Nanobody substitutions against an acetyltransferase domain protein

The target is a protein containing an acetyltransferase domain, and the chain modelled here may be only one domain of it. The binding site is a set of strands rich in aromatic and aliphatic side chains, bordered by loops with many charged residues.

Target sequence: MKEEFIYHKADDHTSIMTSNGEGICHVAIDKIEKSCAYIYDVSVEEKHRRKGYGNKLIEEAENVARNLGANVVSLLAEKDKFTVDWYKRKGYKPLFSDEKYITLYKNI

Starting nanobody sequence: QVQLQESGGGLVQAGGSLRLSCAVSGITVSTAYMYWYRQAPGKQRELVAIIVGPGTTKYADSAKGRFTISRDNTKNTVYLQMDNLKPEDTAVYYCNAQYVLSQYWGQGTQVTVSS

Co-folded model of the target and the binder:
Amino acid sequence: MKEEFIYHKADDHTSIMTSNGEGICHVAIDKIEKSCAYIYDVSVEEKHRRKGYGNKLIEEAENVARNLGANVVSLLAEKDKFTVDWYKRKGYKPLFSDEKYITLYKNI
Amino acid sequence: QVQLQESGGGLVQAGGSLRLSCAVSGITVSTAYMYWYRQAPGKQRELVAIIVGPGTTKYADSAKGRFTISRDNTKNTVYLQMDNLKPEDTAVYYCNAQYVLSQYWGQGTQVTVSS
Repeated sequence: MKEEFIYHKADDHTSIMTSNGEGICHVAIDKIEKSCAYIYDVSVEEKHRRKGYGNKLIEEAENVARNLGANVVSLLAEKDKFTVDWYKRKGYKPLFSDEKYITLYKNI
Repeated sequence: QVQLQESGGGLVQAGGSLRLSCAVSGITVSTAYMYWYRQAPGKQRELVAIIVGPGTTKYADSAKGRFTISRDNTKNTVYLQMDNLKPEDTAVYYCNAQYVLSQYWGQGTQVTVSS
């Protein structure tokens, strides 16, 4: 039997890793506003970035957040055009930014 | 009600150290995106450091190797340790939280580095 993701549940977040170990992120539901979840540290090994692992990771992070009861997620990303456009194609909208980083959100 | 209160600023000689604190109420620092920014007179506010989620930290180039962001989840407090301070680090330092599609700012604490 083949699983696409491996999960590690810590006290305050869930880590999601692709079964090949090439992609990882973390998800936490807010302890006060439980309709909101945060996705942290989305990372895919550079040699595999164009193989769809990022899409699968984000989709699974959204599923985890939804199963925890969230109806919105937010995340922090580097403020380069490729990265921002990628999240926008996933349905994310810009929220706040500075010279180097941007937060984005999506209703799920 | 969300409140962020900075403290620990002051006057320090070049080469010295300061530790800033940001006491937070109304949100959980372990899940929010927590930031330090600074603004010198006549300049735009600039990022200094970020701490998020499992404890991942990010730094502006000007802060790398000299500044350390951290937090104490039991005190709901974020810190900025500033070492090897330079006169160009003189600024008002602001704590910021991004939380539930909003952001919140403290009132700022003045750091002045004399040569």

Numbering runs sequentially along each chain rather than by an antibody scheme. All structures and outcomes here are computed, so every statement about binding is a prediction and not a measurement.

At the start, the nanobody's CDR1 and CDR2 lie across target Tyr38, Tyr40 and Leu76, while CDR3 reaches target Val72, Leu95, Phe96 and Tyr105. Its framework meets the target loop from Asp98 to Tyr101. Every substitution is in the nanobody, and each trial is compared with the baseline, the best design so far.

Trial 1. Val52Ser comes out behind in the prediction. In CDR2, the valine rests against target Tyr40, whereas serine only grazes Tyr40 and Asp41. Binder Tyr33 also loses its packing with target Tyr38 and its hydrogen bond to the Ser74 backbone. A small polar side chain probably offers the Tyr40 ring too little nonpolar surface.

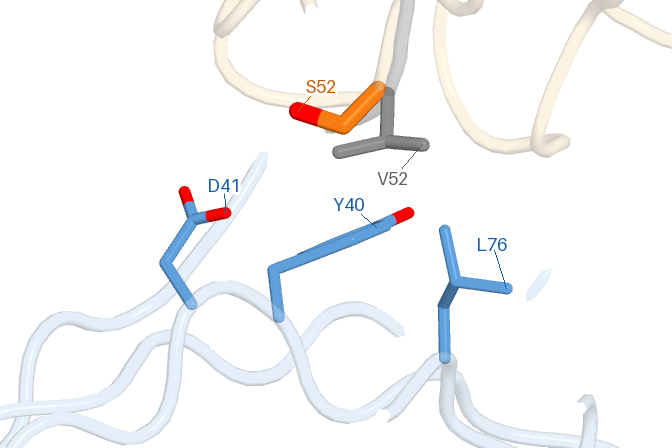
Val52Ser beside target Tyr40, Asp41 and Leu76, with the old side chain in gray, the new one in orange and target residues in blue. These views use one predicted model apiece and draw its polar contacts as dashes; the text counts only contacts that most of the models share.

Trial 2. Tyr59Asp + Val100Asn is predicted to weaken binding sharply. In CDR3, Asn100 keeps the backbone hydrogen bond to target Tyr38 and the contact with Glu33, but leaves Cys36. In CDR2, position 59 goes from brushing target Lys100 to having no stable partner. An amide may suit the surface at Cys36 poorly, though either substitution could be responsible.

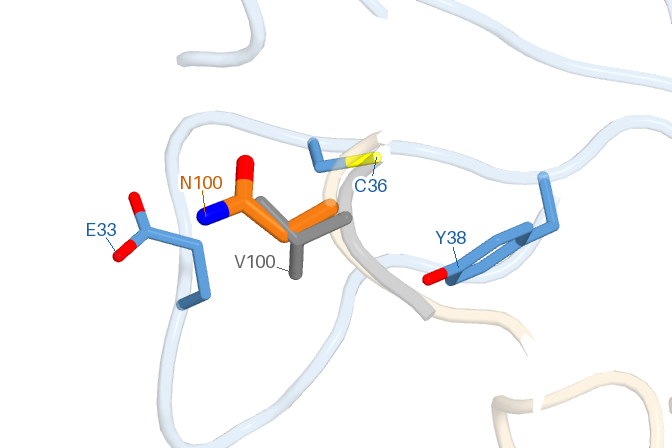
Val100Asn with target Glu33, Cys36 and Tyr38.

Trial 3. With Pro54Asn, predicted affinity falls steeply. The CDR2 proline nestles against target His13, His26 and Tyr40, and without it the nanobody cannot be placed reliably. Proline probably does two jobs that asparagine cannot, presenting a nonpolar ring to aromatic neighbours and restraining the loop backbone.

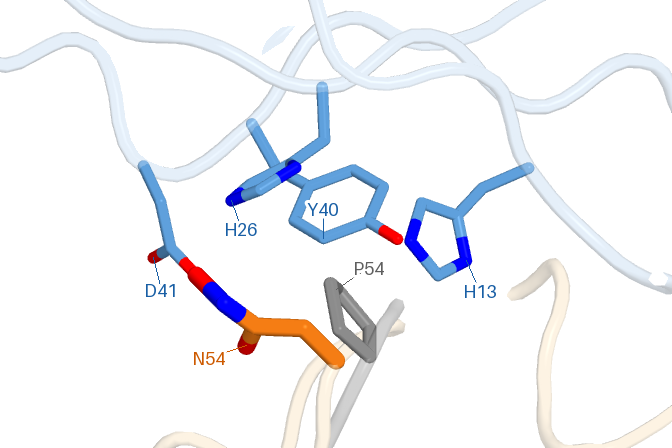
Pro54Asn with target His13, His26, Tyr40 and Asp41.

Trial 4. Tyr35Asn + Ile50Val underperforms badly in silico. Ile50 in CDR2 spans target Leu76 and Tyr101, but the shorter valine reaches only Tyr101, and binder Lys58 leaves Leu76 too. Asn35 in CDR1 gives up the tyrosine's faint contacts with target Leu76, Asp98 and Thr103. Shrinking both side chains plausibly leaves Leu76 poorly covered.

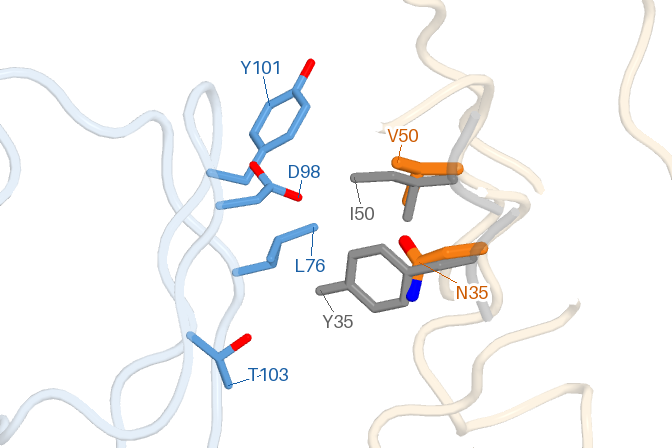
Ile50Val and Tyr35Asn with target Leu76, Asp98, Tyr101 and Thr103.

Trial 5. Val52Thr + Pro54Arg comes out far behind in the prediction. Both original CDR2 residues lean on target Tyr40, and both replacements are more polar. No trustworthy pose emerges, so the new contacts are unknown. Replacing the proline was enough for a similar result in trial 3, which leaves the threonine's effect open.

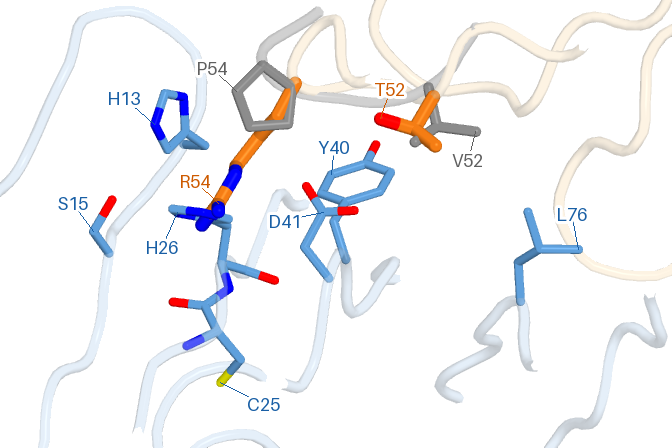
Pro54Arg and Val52Thr, laid onto the earlier design's pose, near target His13, His26, Tyr40 and Asp41.

Trial 6. Thr31Leu + Leu101Phe lowers predicted affinity by a wide margin. Thr31 in CDR1 hydrogen-bonds to target Asp30, sits against Tyr38 and makes a backbone hydrogen bond to Tyr40. Leucine trades all this for packing on target Asp30 and Lys31. In CDR3, Phe101 keeps the leucine's partners, target Val72, Leu95 and Tyr105. The visible damage is thus at position 31, although the phenylalanine may also contribute.

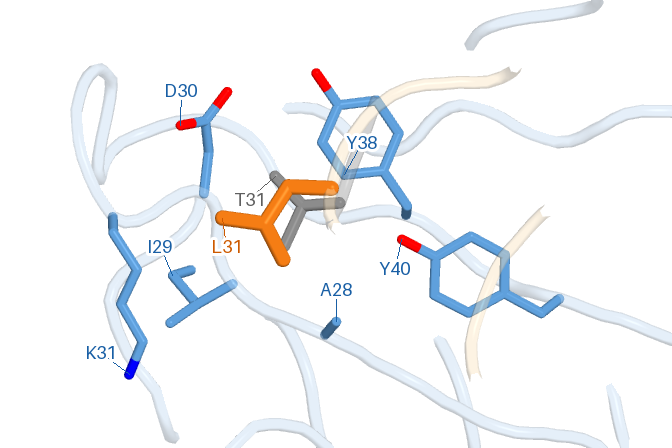
Thr31Leu with target Asp30, Lys31, Tyr38 and Tyr40.

Trial 7. Val100Arg is predicted to weaken binding. The arginine retains the valine's contacts with target Glu33, Cys36 and Tyr38, and adds a salt bridge to Glu33 and a hydrogen bond to Ser35. The contacts therefore do not explain the result. Possibly the new bonds fail to repay the cost of ordering and desolvating a long charged side chain.

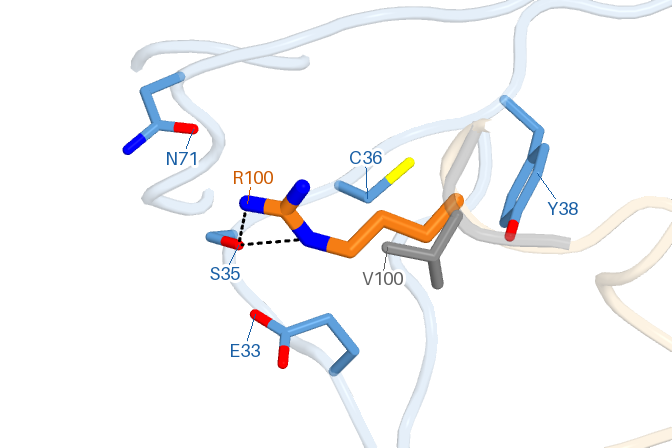
Val100Arg with target Glu33, Ser35, Cys36 and Tyr38.

Trial 8. Thr31Trp + Val100His underperforms in silico. His100 has the same partners as valine. Trp31 spreads over target Asp12, Ala28, Ile29 and Asp30, but forfeits the Tyr38 packing and the hydrogen bonds to Asp30 and Tyr40. Added bulk at 31 again appears to draw CDR1 away from those tyrosines, though the histidine's share is unknown.

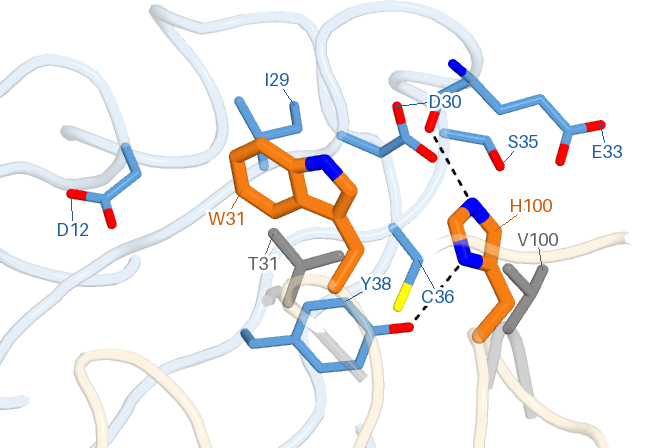
Thr31Trp and Val100His with target Asp12, Ile29, Asp30, Glu33, Cys36 and Tyr38.

Trial 9. Tyr99Arg comes out ahead in the prediction and becomes the baseline. This CDR3 residue still lies against target Asp30, but no longer hydrogen-bonds to it. Binder Val100 now settles against target Tyr38 and Val72, and binder Thr31 against target Lys31. Meanwhile binder Thr31, Tyr33 and Lys58 lose their links to target Asp30, Thr103 and Leu76, respectively. A positive charge should suit the acidic loop, but no salt bridge appears, so the benefit may come from the repacking.

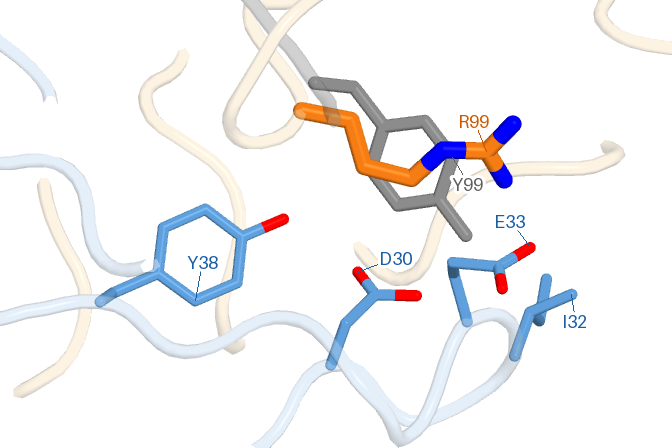
Tyr99Arg with target Asp30, Ile32, Glu33 and Tyr38.

Trial 10. Predicted affinity rises with Tyr33Phe + Val52Tyr, and both join Arg99 in the baseline. In CDR1, Phe33 stays against target Tyr38, Tyr40, Leu75 and Leu76, but lacks the hydroxyl that bonded to the backbone of Ile39, Ser74 and Leu75. Where Val52 met only target Tyr40, Tyr52 also covers Leu76 and Asp41 and hydrogen-bonds to the latter. Binder Pro54 leaves target His13. The wider aromatic coverage is a plausible source of the gain, but neither substitution is tested alone.

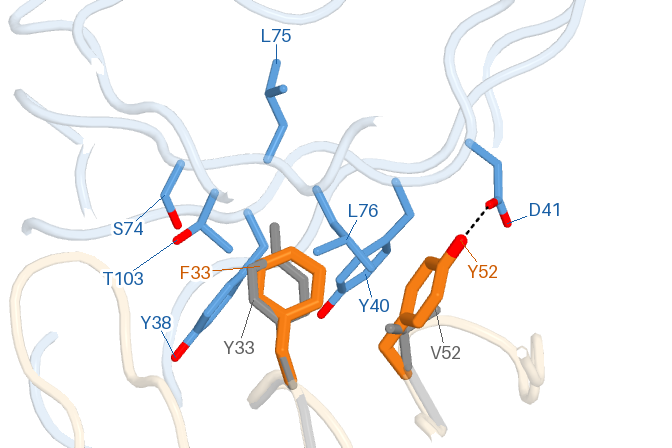
Tyr33Phe and Val52Tyr with target Tyr38, Tyr40, Asp41, Ser74, Leu75 and Leu76.

Trial 11. Thr31Phe + Ser102His is predicted to weaken binding greatly. Phe31 keeps target Lys31 and reaches Asp12, but loses Tyr38 and the backbone bond to Tyr40. Binder Pro54 also comes away from target His26 and Tyr40. His102 in CDR3 only skims target Phe96, as serine did, so the larger residue at 31 is the likelier cause. A new salt bridge from binder Arg99 to target Asp30 does not compensate.

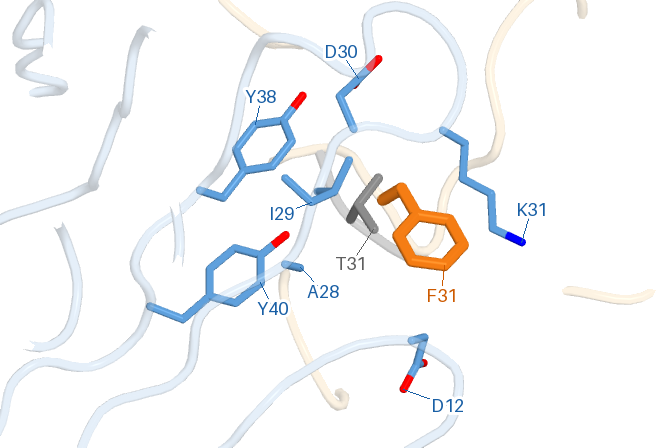
Thr31Phe with target Asp12, Lys31, Tyr38 and Tyr40.

Trial 12. Gly26Tyr + Leu101Ser falls far behind in the prediction. Position 26 in CDR1 hardly reaches target Ile32 in either form. Leu101 covers a hydrophobic patch of target Val72, Leu95 and Tyr105, of which serine retains only Tyr105. Uncovering that patch probably outweighs gains elsewhere, such as binder Tyr37 meeting target Phe96, although losing the glycine could also strain CDR1.

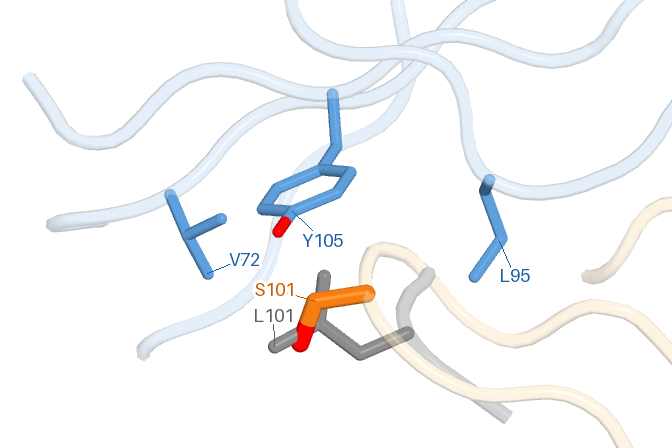
Leu101Ser with target Val72, Leu95 and Tyr105.

Trial 13. Val100Trp lowers predicted affinity. The tryptophan keeps target Cys36 and Val72, adds Glu33, and exchanges packing on Tyr38 for a backbone hydrogen bond to it. Binder Arg99 forms its salt bridge to target Asp30, but binder Leu101 loses target Val72. The indole seems to crowd a spot that valine shares comfortably with its neighbour.

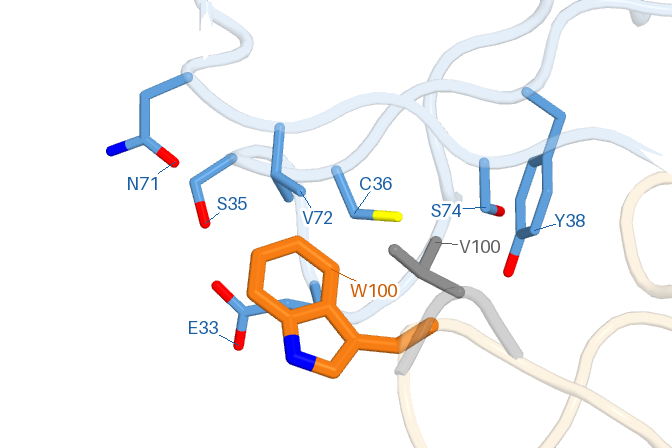
Val100Trp with target Glu33, Cys36, Tyr38 and Val72.

Trial 14. Ser30Val + Pro54Ser underperforms heavily in silico, and the nanobody shifts on the target. Ser54 abandons target His26 and Tyr40 for glancing contact with Asp12 and His13. In CDR1, Val30 loses the serine's contact with target Asp12 and only brushes Lys31. Binder Thr31 slides from target Lys31 and Tyr38 to Ile32. This fits a role for the proline in holding the pose, though Val30 may add to the disruption.

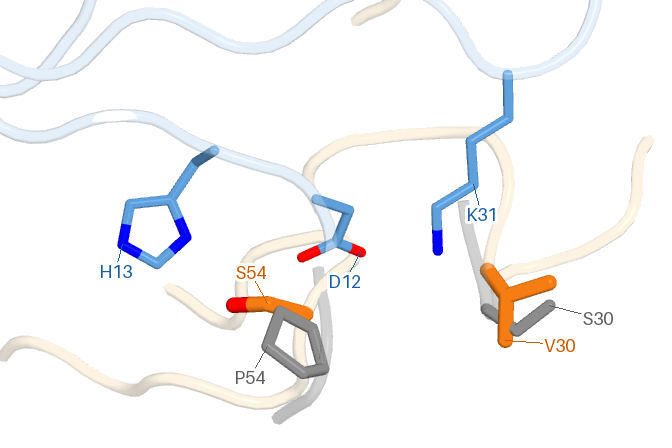
Pro54Ser and Ser30Val near target Asp12, His13 and Lys31, with the old binder laid onto the new pose.

Trial 15. For Thr31Tyr + Ser102Leu, predicted affinity drops sharply. Tyr31 moves to target Asp12 and Ala28, giving up Lys31, Tyr38 and the backbone bond to Tyr40. Leu102 remains at the fringe of target Phe96. Binder Tyr52, Pro54 and Leu101 lose packing on target Asp41, His26 and Val72, respectively, suggesting that bulk at 31 may unsettle the other loops as well.

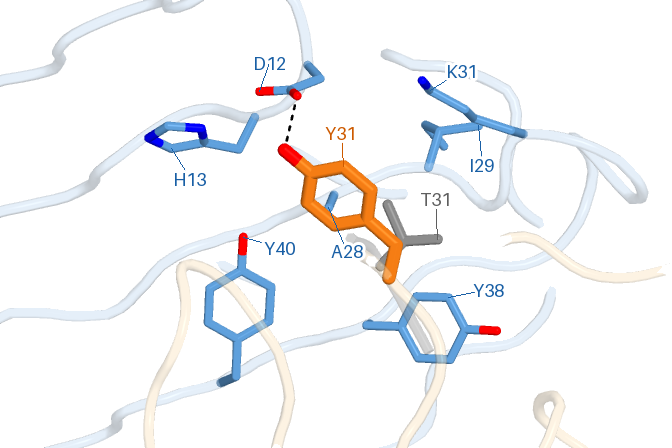
Thr31Tyr with target Asp12, Ala28, Lys31, Tyr38 and Tyr40.

Trial 16. Ile50Ser + Gly53Arg is predicted to weaken binding severely, and the modelled pose is too uncertain to interpret. Serine removes the CDR2 side chain that bridged target Leu76 and Tyr101. Arginine introduces bulk and charge where a glycine lay just within reach of target Tyr40. Either lost packing or a distorted loop could account for the result.

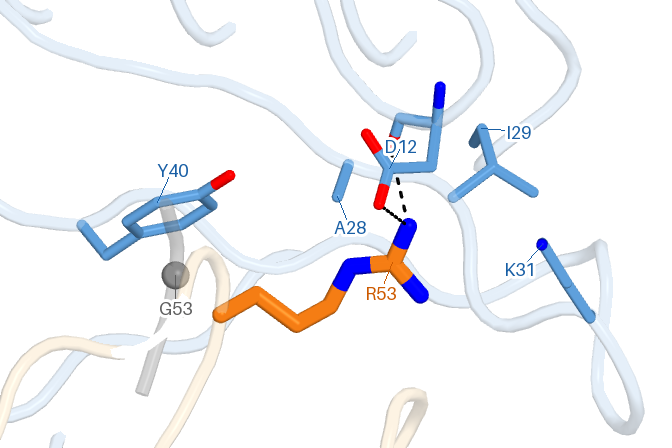
Gly53Arg near target Asp12, Ala28, Ile29, Lys31 and Tyr40.

Trial 17. Lys58Ser + Val100Ile comes out far behind in the prediction. Ser58 in CDR2 keeps the contact with target Tyr101 and adds a hydrogen bond, while Ile100 keeps target Cys36 and Tyr38 but misses Val72. In the framework, binder Leu47 leaves target Asp98 and binder Asp61 loses its salt bridge to target Lys100. This loosening may matter more than the salt bridge that binder Arg99 gains with target Asp30, but it cannot be assigned to either substitution.

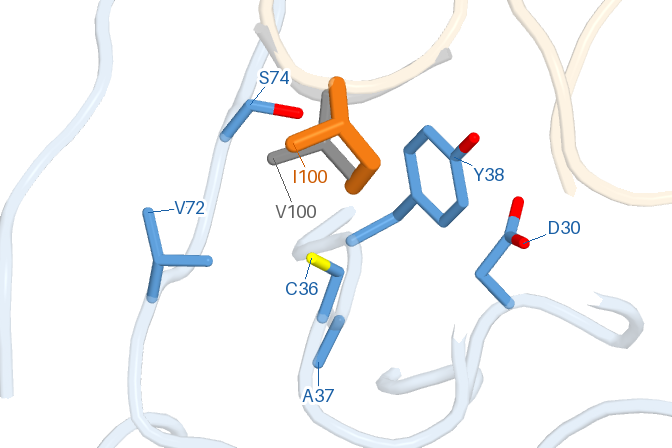
Val100Ile with target Cys36, Tyr38 and Val72.

Trial 18. Tyr52Phe leaves predicted affinity about level, and the baseline keeps its tyrosine. The phenylalanine still lies against target Tyr40 and Leu76 but loses all contact with Asp41. The ring therefore seems to do the useful work, with little net contribution from the hydroxyl.

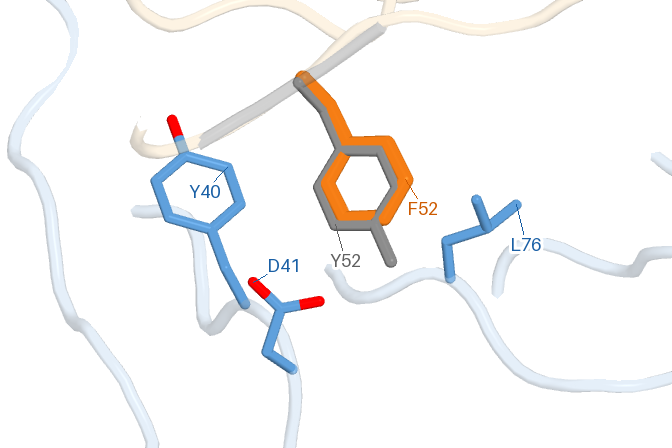
Tyr52Phe with target Tyr40, Asp41 and Leu76.

The best design is the one from trial 10, carrying Tyr33Phe + Val52Tyr + Tyr99Arg. It comes out far ahead of the starting nanobody in the prediction, and its interface is modelled with confidence.

Final nanobody sequence: QVQLQESGGGLVQAGGSLRLSCAVSGITVSTAFMYWYRQAPGKQRELVAIIYGPGTTKYADSAKGRFTISRDNTKNTVYLQMDNLKPEDTAVYYCNAQRVLSQYWGQGTQVTVSS

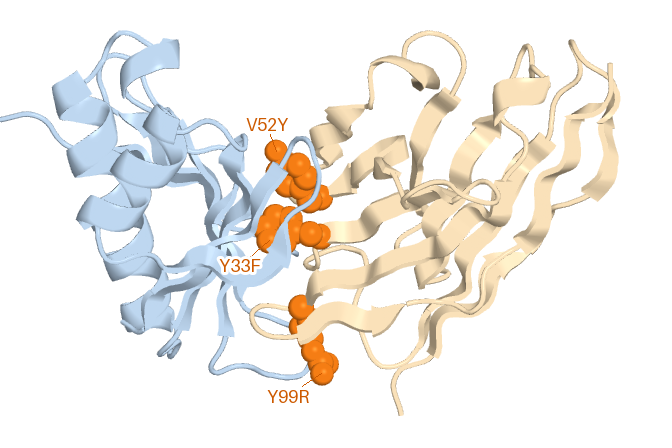
The final complex, with the target in pale blue, the binder in pale orange and the side chains that differ from the start as orange spheres.

For this target, the predictions favor close nonpolar coverage of the strands around Tyr38, Tyr40 and Leu76. On the binder, that means phenylalanine at 33 together with tyrosine or phenylalanine at 52, and isoleucine at 50 to span target Leu76 and Tyr101. Proline at 54 is best retained, since every variant without it loses or shifts the pose. Threonine at 31 keeps CDR1 against target Tyr38 and Tyr40, contacts that each larger replacement gives up, though always alongside a second substitution.

In CDR3, the predictions favor arginine at 99 beside target Asp30, a compact valine at 100, and leucine at 101 over target Val72, Leu95 and Tyr105. Binder Tyr37, Leu47 and Asp61 hold the target loop from Asp98 to Tyr101, but are never substituted, so their importance is untested. The changes to avoid are added bulk at 31 or 100 and small polar residues at 50, 52, 54 or 101, with the evidence at 50 and 101 coming from paired substitutions. An extra hydrogen bond or salt bridge does not by itself improve predicted binding here, and well-fitted packing appears to count for more.